# An antibody Fv against a Minwuia S4 domain protein

The most distinctive residue of this site was a loop aspartate that met both antibody chains. It belonged to the target, an RNA-binding S4 domain-containing protein from Minwuia. All structures here were predicted and all binding outcomes inferred from them, with nothing measured.

Target: MTESAIRIDLWLWYARLFKSRSLAAKAVKGTRFRINKRVVTKPSQTIRPGDVLTFPRGDDVCVIEVVQIGARRGPTSEARGLYRDLAAHDAG

Starting Fv: VH: QVQLQESGPGLVQPSQSLSITCTVSGFSVTRYTDHWVRQSPGKGLEWLGVINNKGASLYNAAFISRLSISKDNSKSQVFFKMNSLQTNDTAIYFCVRVVKGEKKKQYWGQGTLVTVSA VL: DVLMTQTPLSLPVSLGDQASISCRSSQTLDYYEGPEYLEWYLQKPGQSPKLLIYKVSNRASGVPDRFSGSGSGTDFTLKISRVEAADLGVYYCFQADLPPYTFGGGTKLEIK

In silico complex, binder last:
Amino acid sequence: MTESAIRIDLWLWYARLFKSRSLAAKAVKGTRFRINKRVVTKPSQTIRPGDVLTFPRGDDVCVIEVVQIGARRGPTSEARGLYRDLAAHDAG
Amino acid sequence: QVQLQESGPGLVQPSQSLSITCTVSGFSVTRYTDHWVRQSPGKGLEWLGVINNKGASLYNAAFISRLSISKDNSKSQVFFKMNSLQTNDTAIYFCVRVVKGEKKKQYWGQGTLVTVSA
Amino acid sequence: DVLMTQTPLSLPVSLGDQASISCRSSQTLDYYEGPEYLEWYLQKPGQSPKLLIYKVSNRASGVPDRFSGSGSGTDFTLKISRVEAADLGVYYCFQADLPPYTFGGGTKLEIK
Repeated sequence: MTESAIRIDLWLWYARLFKSRSLAAKAVKGTRFRINKRVVTKPSQTIRPGDVLTFPRGDDVCVIEVVQIGARRGPTSEARGLYRDLAAHDAG
Repeated sequence: QVQLQESGPGLVQPSQSLSITCTVSGFSVTRYTDHWVRQSPGKGLEWLGVINNKGASLYNAAFISRLSISKDNSKSQVFFKMNSLQTNDTAIYFCVRVVKGEKKKQYWGQGTLVTVSA
Repeated sequence: DVLMTQTPLSLPVSLGDQASISCRSSQTLDYYEGPEYLEWYLQKPGQSPKLLIYKVSNRASGVPDRFSGSGSGTDFTLKISRVEAADLGVYYCFQADLPPYTFGGGTKLEIK
């Protein structure tokens, strides 16, 4: 399967993790945002399926795997399908 | 009963490093974050950083060049290290465990006073 | 950084009164999808802060229903419907929406 890449700021907006692409870009520049353990600061940094992102969300630090790059900022159900939560709660 | 206890040096000289250990006792859940907050007369309450149960951390940008948060889950300990202390770093330092659930629960240590004396 | 401005700085009340404390952020707290990450804390003398309200309006475990939070965007309010002696102390708002996370300067709730 051939994989495409997408800018991280655009993908974060598609995934509904940030309310706007500009806010996603600001978060990437202003925090210790990570792709696969490497700290990144460029919002234009590309990602692809299989990449692991570590970043803040409220009072938590999220660890997610990119599942799909998506094509748009769709409804919540579509957006939740773009990633898998790797720091997920246990069964409880 | 979850309890948090900070253990720190009390008195530190300027330019020295600060190390505080937060020891957590009681049963813990698998999803939580541990935060560090300090309180001083000049700056009030300041959030310093966070580490989650998997060891991923985030620091307040004003402190990122001199702050390190780490943990040892086998000992139920969270470590706070801050370099290059100055007198305005004098504060009460708290560790805080935040547990996710149907209702948010927080557990605060009693705090440890760190005085940076010129 | 997001500045959190609380008013009033001091709020004298009689027991049984309603109290209202305001918190205003210097930027809209709309960084992430979902409710704003806006919290309220009470700190009594010699004690650590205690979480009262999270995500604007949700009461933390063990917090009585006479505490309520509201607001959106930049303007947030904590209300106490019937002040009791146990409610006296300093109240802080806190935003965990836009790093670095920041506290307000505090509002002292005290007896007239």

H: and L: mark the antibody's heavy and light chains, and target residues have no prefix. Numbering is sequential along each chain, without an antibody numbering scheme.

That aspartate, D59, formed a salt bridge with H:K104, while H:T33 and H:H35 hydrogen-bonded to its backbone. CDR-H2 lay against the strand carrying V61, and CDR-L1 covered F18 and the neighbouring helix. Each variant was built on the current lead, initially this Fv.

## The heavy chain and the target's C-terminal stretch

H:R31Y replaced a CDR-H1 arginine that paired with D60 and rested on H89. With this substitution, the modelled complex seemed about as tightly bound, and the lead stayed. The tyrosine lay against A88, while H:T33 lost its D60 contact. The salt bridge was apparently dispensable.

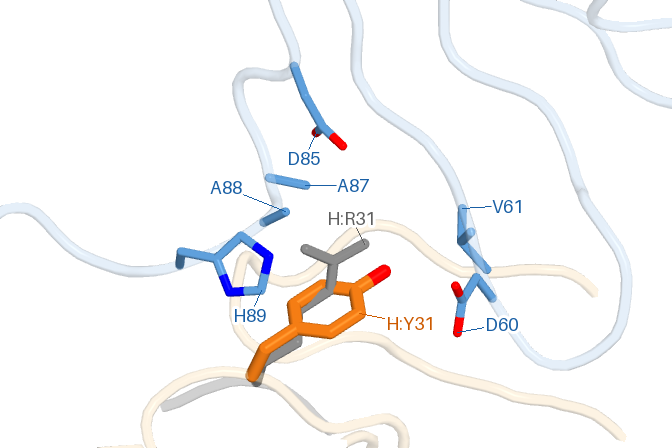
H:R31Y near D60, A88 and H89, with the old side chain gray, the new one orange and target residues blue. Dashes in these pictures mark polar contacts in a single prediction; a bond that most other predictions lack is treated as absent in the text.

H:K54I changed a CDR-H2 lysine that only grazed L86. Engineered into the current lead, it was predicted to tighten binding greatly, and it was carried forward. The isoleucine settled against V63 and A87, although H:K100 lost its salt bridge to D59. A compact, branched hydrocarbon probably suited this small nonpolar patch better than a flexible, charged side chain.

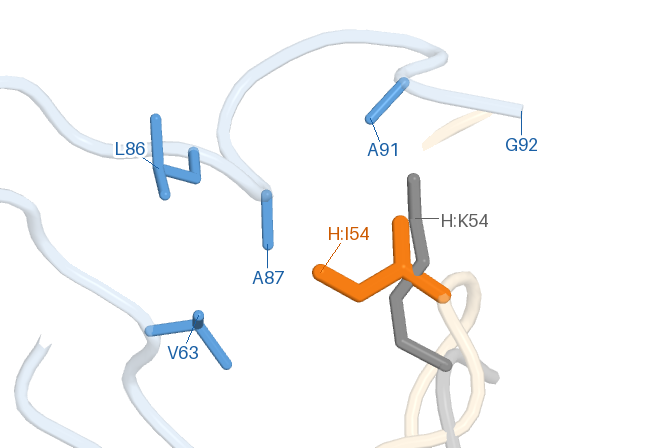
H:K54I with V63, L86 and A87.

## The edges at CDR-L1 and CDR-H3

L:D30Y altered a CDR-L1 aspartate that brushed K19 and L23. On this prediction, it would make binding essentially no different, so it was set aside. The ring leaned on K19, apparently adding little at this peripheral position.

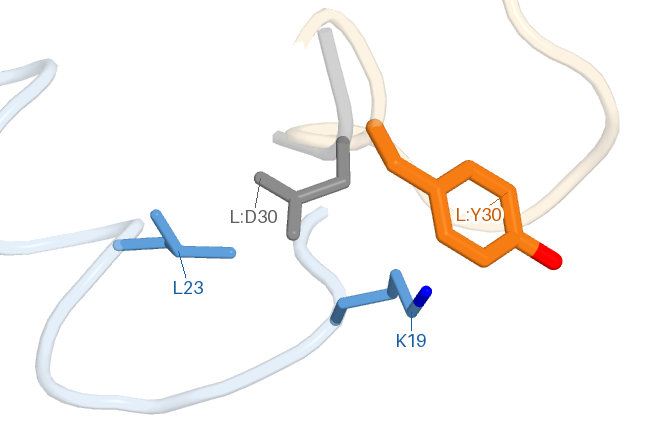
L:D30Y beside K19 and L23.

H:K100P replaced a CDR-H3 lysine that now scarcely reached D60. With proline, the predicted complex seemed about as tightly bound, and the lysine stayed. Proline contacted D60, and gains elsewhere included a salt bridge from L:D30 to K26. Losses, including L:Y31's contact with F18 and backbone bond to K19, may have offset them.

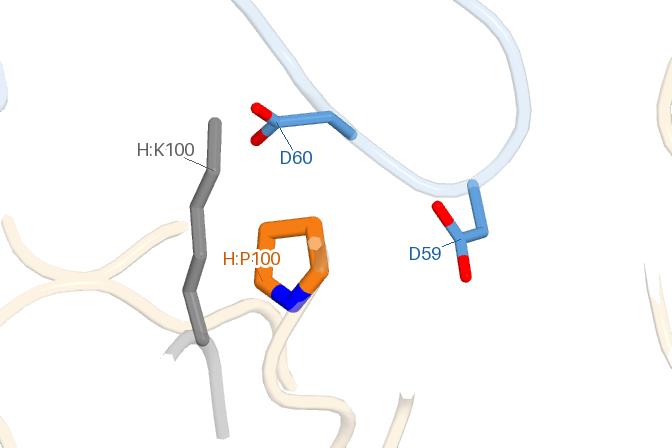
H:K100P beside D59 and D60.

L:E33D shortened a CDR-L1 glutamate that bridged to R16 and R73. Built into the current lead, it roughly preserved predicted binding and was not adopted here. Aspartate kept both salt bridges, suggesting that either acid could reach the arginines.

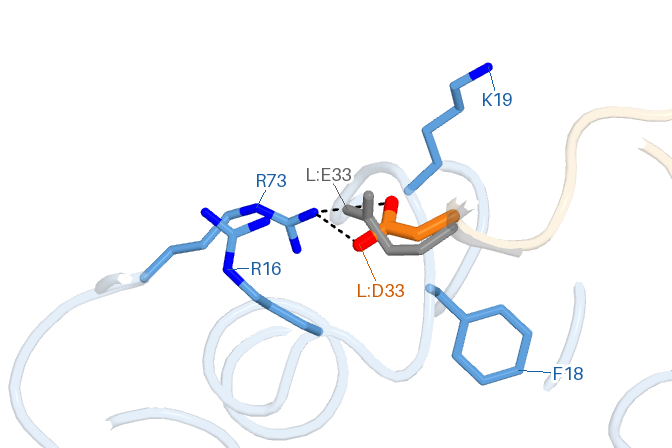
L:E33D with R16 and R73.

## The V61 strand and its neighbours

H:N52I replaced a CDR-H2 asparagine that lay against V61 and hydrogen-bonded to its backbone. The prediction was for weaker binding, so the variant was dropped. Isoleucine still touched V61 but could not supply the hydrogen bond, which was the likely cost.

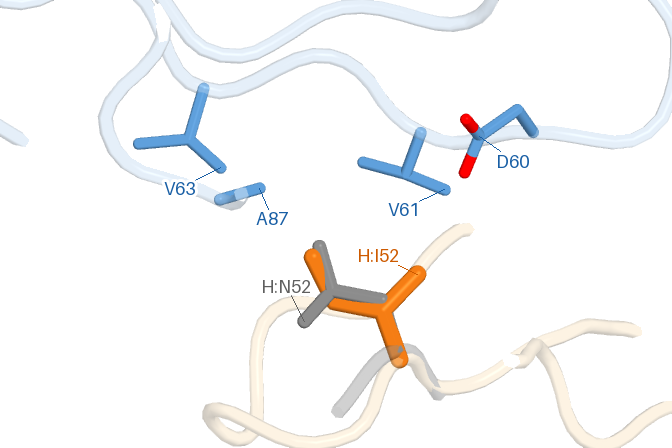
H:N52I near D60, V61 and V63.

H:N52D put an acid in place of the same V61-bonded amide. With it, the modelled complex seemed far more loosely bound, and asparagine stayed. The aspartate only skimmed V61, V63 and A87. H:R31 lost D85, and both it and H:I54 lost A87. A carboxylate cannot donate a hydrogen bond, and its charge probably also sat badly beside this acidic surface.

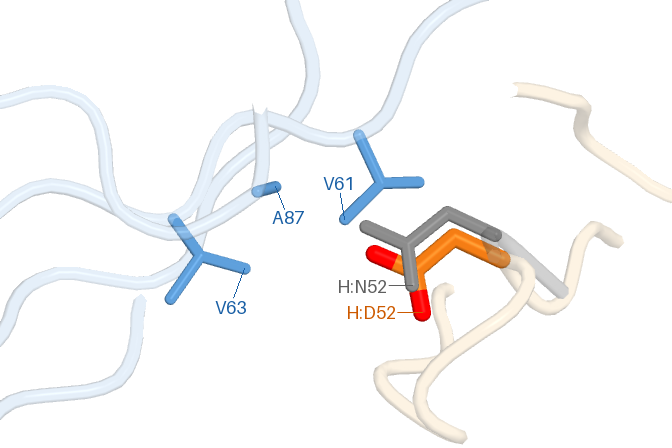
H:N52D with V61, V63 and A87.

H:R31K exchanged an arginine that, in this lead, bridged to D60 and D85 and touched A87. Introducing it left predicted binding about level, and the lead was unchanged. Lysine kept only the D85 bridge, and L:Y31 lost its backbone bond to K19. As with tyrosine, the position seemed tolerant.

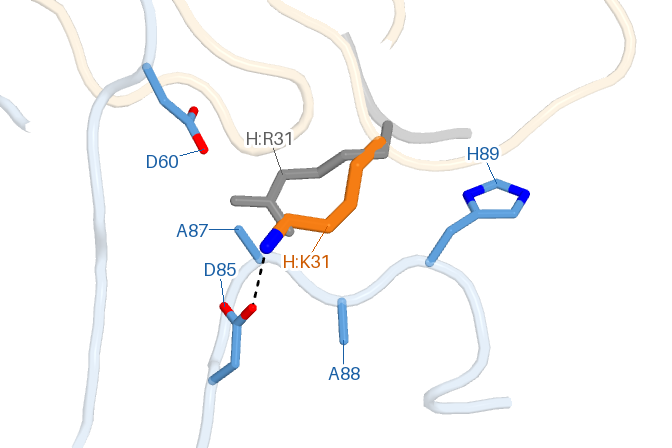
H:R31K near D60, D85 and A87.

## Both sides of the P56–D59 turn

H:R31D/H:N52P/L:Y32F changed that same arginine, the asparagine bonded to V61, and a CDR-L1 tyrosine that touched F18 and R57 and bonded to the P56 backbone. On this prediction, the trio would make binding much weaker, and it was discarded. H:D31 touched H89, while H:P52 and L:F32 kept their packing without the hydrogen bonds. H:I54 also came off V63 and A87. The earlier variants made H:N52P a plausible culprit, but its share was not isolated.

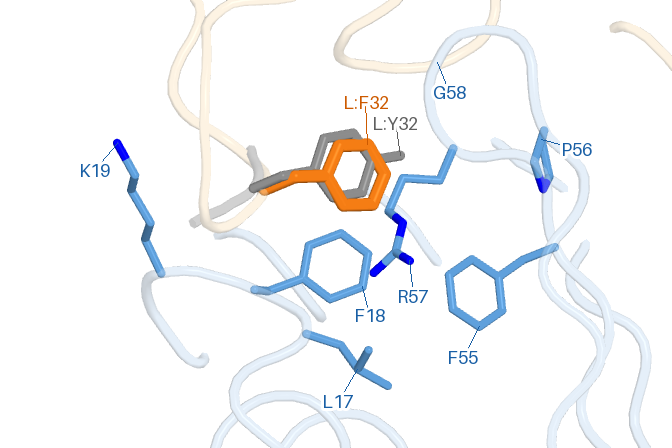
L:Y32F among F18, P56, R57 and G58.

H:I54F/L:D30P/L:A96S replaced the isoleucine on V63 and A87, the aspartate grazing K19 and L23, and a CDR-L3 alanine against D59. With these substitutions, the computed complex seemed far more loosely bound, and the lead stood. H:F54 found no stable contact, L:P30 remained marginal, and L:S96 touched G58. H:R31 lost D85 and A87. The phenyl ring may have been too bulky for the isoleucine's patch, though the other substitutions could have contributed.

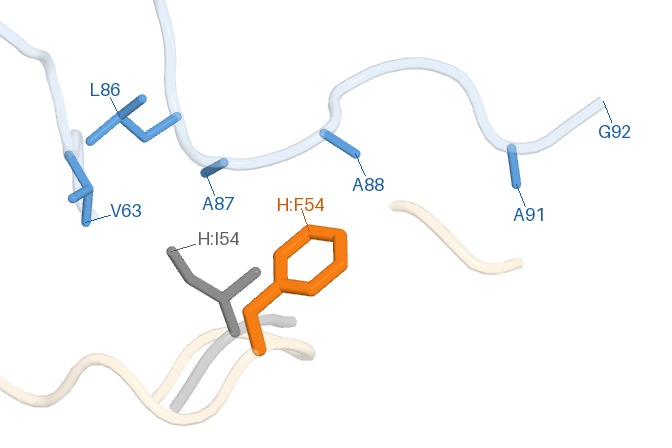
H:I54F near V63, L86 and A87.

L:P99Q changed a CDR-L3 proline resting on T31 and P56. Placed in the current lead, it roughly maintained predicted binding and was not kept. Glutamine retained only P56. H:L58 gained V61, while L:Y31 and L:A96 lost contacts, a rearrangement with little apparent net effect.

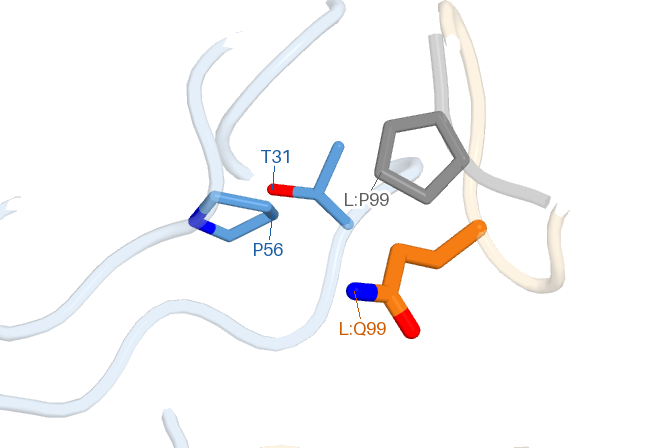
L:P99Q beside T31 and P56.

L:A96L enlarged the alanine against D59. On this prediction, it would make binding stronger, and the variant became the current lead. Leucine reached both G58 and D59, and H:V98 also met D59, although L:Y31 lost its K19 backbone bond. Fuller packing around the turn may have helped in this background.

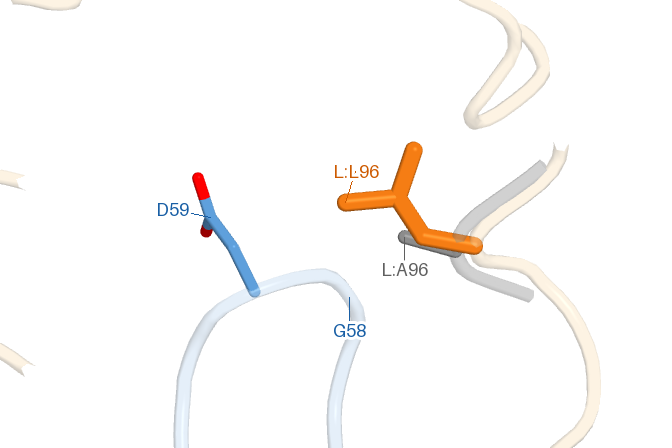
L:A96L with G58 and D59.

## CDR-H2 and the strand surface

H:N53R/H:A56I/L:Y37M changed an asparagine bonded to the A87 backbone, an alanine just reaching T54, V61 and V63, and a CDR-L1 tyrosine against G58. With all three, the modelled complex seemed more loosely bound, so none was kept. H:R53 met H89 and H:I56 covered V61 and V63, but L:M37 hardly reached G58. H:N52 lost its hydrogen bond and H:I54 its patch, so the larger CDR-H2 residues may have displaced useful neighbours.

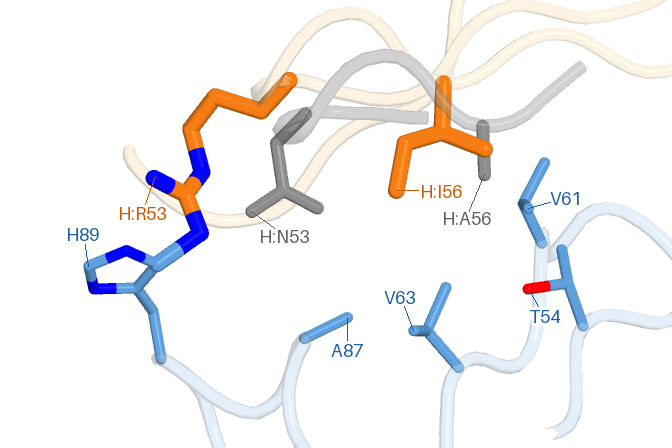
H:A56I and H:N53R near V61, V63, A87 and H89.

H:L58F/L:E33D/L:L96S replaced a CDR-H2 leucine on P56, the glutamate that paired with R16 and R73 and touched K19, and the leucine on G58 and D59. Engineered into the current lead, the set tightened predicted binding, and all three were carried forward. H:F58 spread across R32, R34, T54, F55, P56 and V61. L:D33 kept both bridges, L:S96 touched D59, and L:Y32 moved its backbone bond from P56 to G58. The ring's broad footprint was an appealing explanation, but H:L58F was never tested alone.

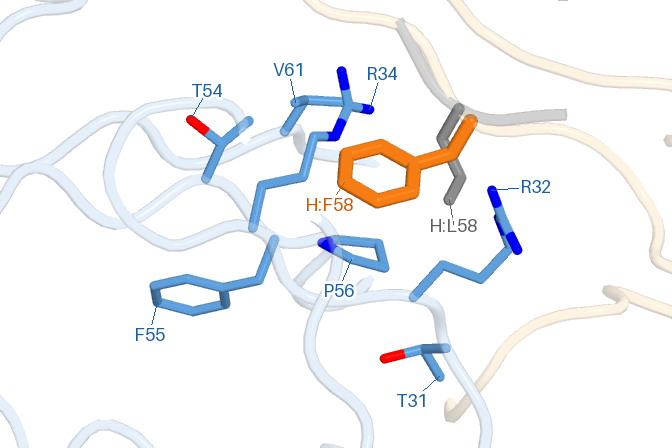
H:L58F among R32, R34, T54, F55, P56 and V61.

## The margins of CDR-H1 and CDR-L1

H:V29S altered a CDR-H1 valine with no persistent target contact. The prediction was for stronger binding, and this variant took over as the current lead. Serine made no lasting contact either, though L:Y101 gained one with D59. The contacts did not really explain the improvement.

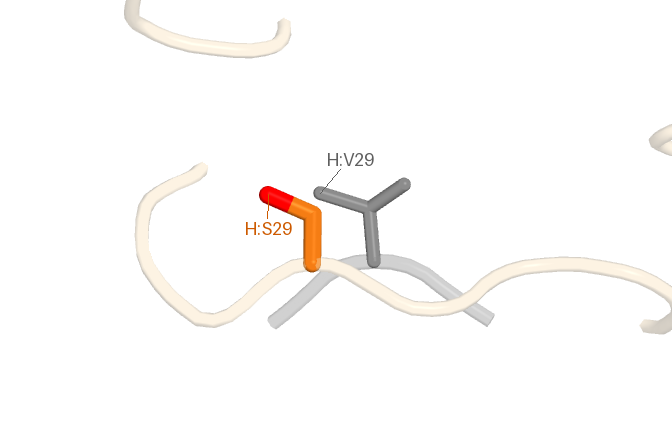
H:V29S, with no target residue close enough to be drawn.

L:D30E lengthened the aspartate that brushed K19 and L23. With glutamate, the predicted complex seemed more loosely bound, so aspartate stayed. The new side chain remained just as marginal, but L:Y32 lost its bond to G58, hinting at an indirect effect through the loop.

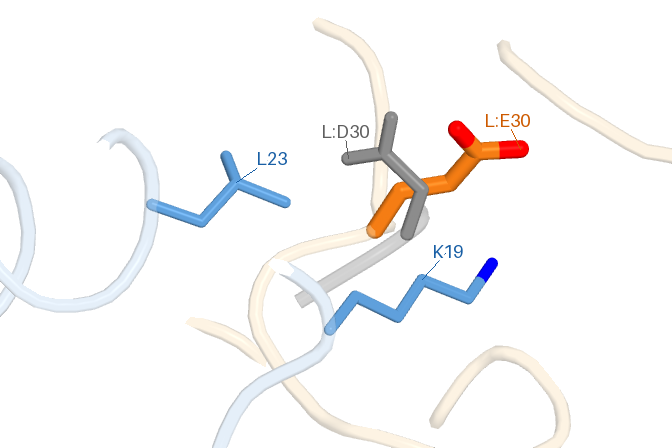
L:D30E beside K19 and L23.

## The whole interface

The best design carried H:V29S/H:K54I/H:L58F/L:E33D/L:A96S relative to the start. It was predicted to bind far better than the starting Fv, and its interface was modelled with confidence.

Final Fv: VH: QVQLQESGPGLVQPSQSLSITCTVSGFSSTRYTDHWVRQSPGKGLEWLGVINNIGASFYNAAFISRLSISKDNSKSQVFFKMNSLQTNDTAIYFCVRVVKGEKKKQYWGQGTLVTVSA VL: DVLMTQTPLSLPVSLGDQASISCRSSQTLDYYDGPEYLEWYLQKPGQSPKLLIYKVSNRASGVPDRFSGSGSGTDFTLKISRVEAADLGVYYCFQSDLPPYTFGGGTKLEIK

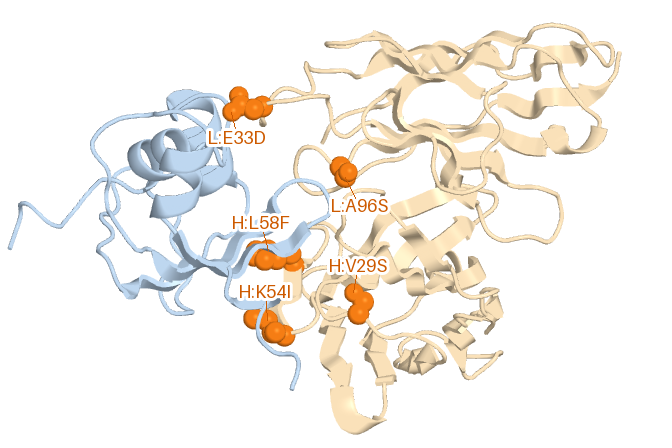
The final complex, with the target pale blue, the binder pale orange and side chains that differ from the start as orange spheres.

The predictions favored nonpolar packing from CDR-H2 around one well-placed polar residue. That meant a compact aliphatic side chain like H:I54 against V63 and A87, and the H:N52 amide bonded to the V61 backbone. An aromatic H:F58 over T54–P56 also looked useful, though its support came from a combined variant. Away from the target, serine was preferred to valine at H:29.

Around G58 and D59, the best model retained backbone hydrogen bonds from H:T33, H:H35 and L:Y101, plus the H:K104 salt bridge, none of them tested by substitution. Leucine beat alanine at L:96, yet serine served in the final combination, so bulk there did not appear essential. CDR-L1 supplied aromatic L:Y31 and L:Y32 over F18, and either acid at L:33 for R16 and R73. H:31, H:100 and L:99 tolerated the single substitutions tried.

The predictions argued against a hydrophobic or acidic residue at H:52 and against glutamate at L:30. More tentatively, they disfavored extra bulk at H:53, H:54 or H:56, since those combinations cost H:54 its hold on V63 and A87.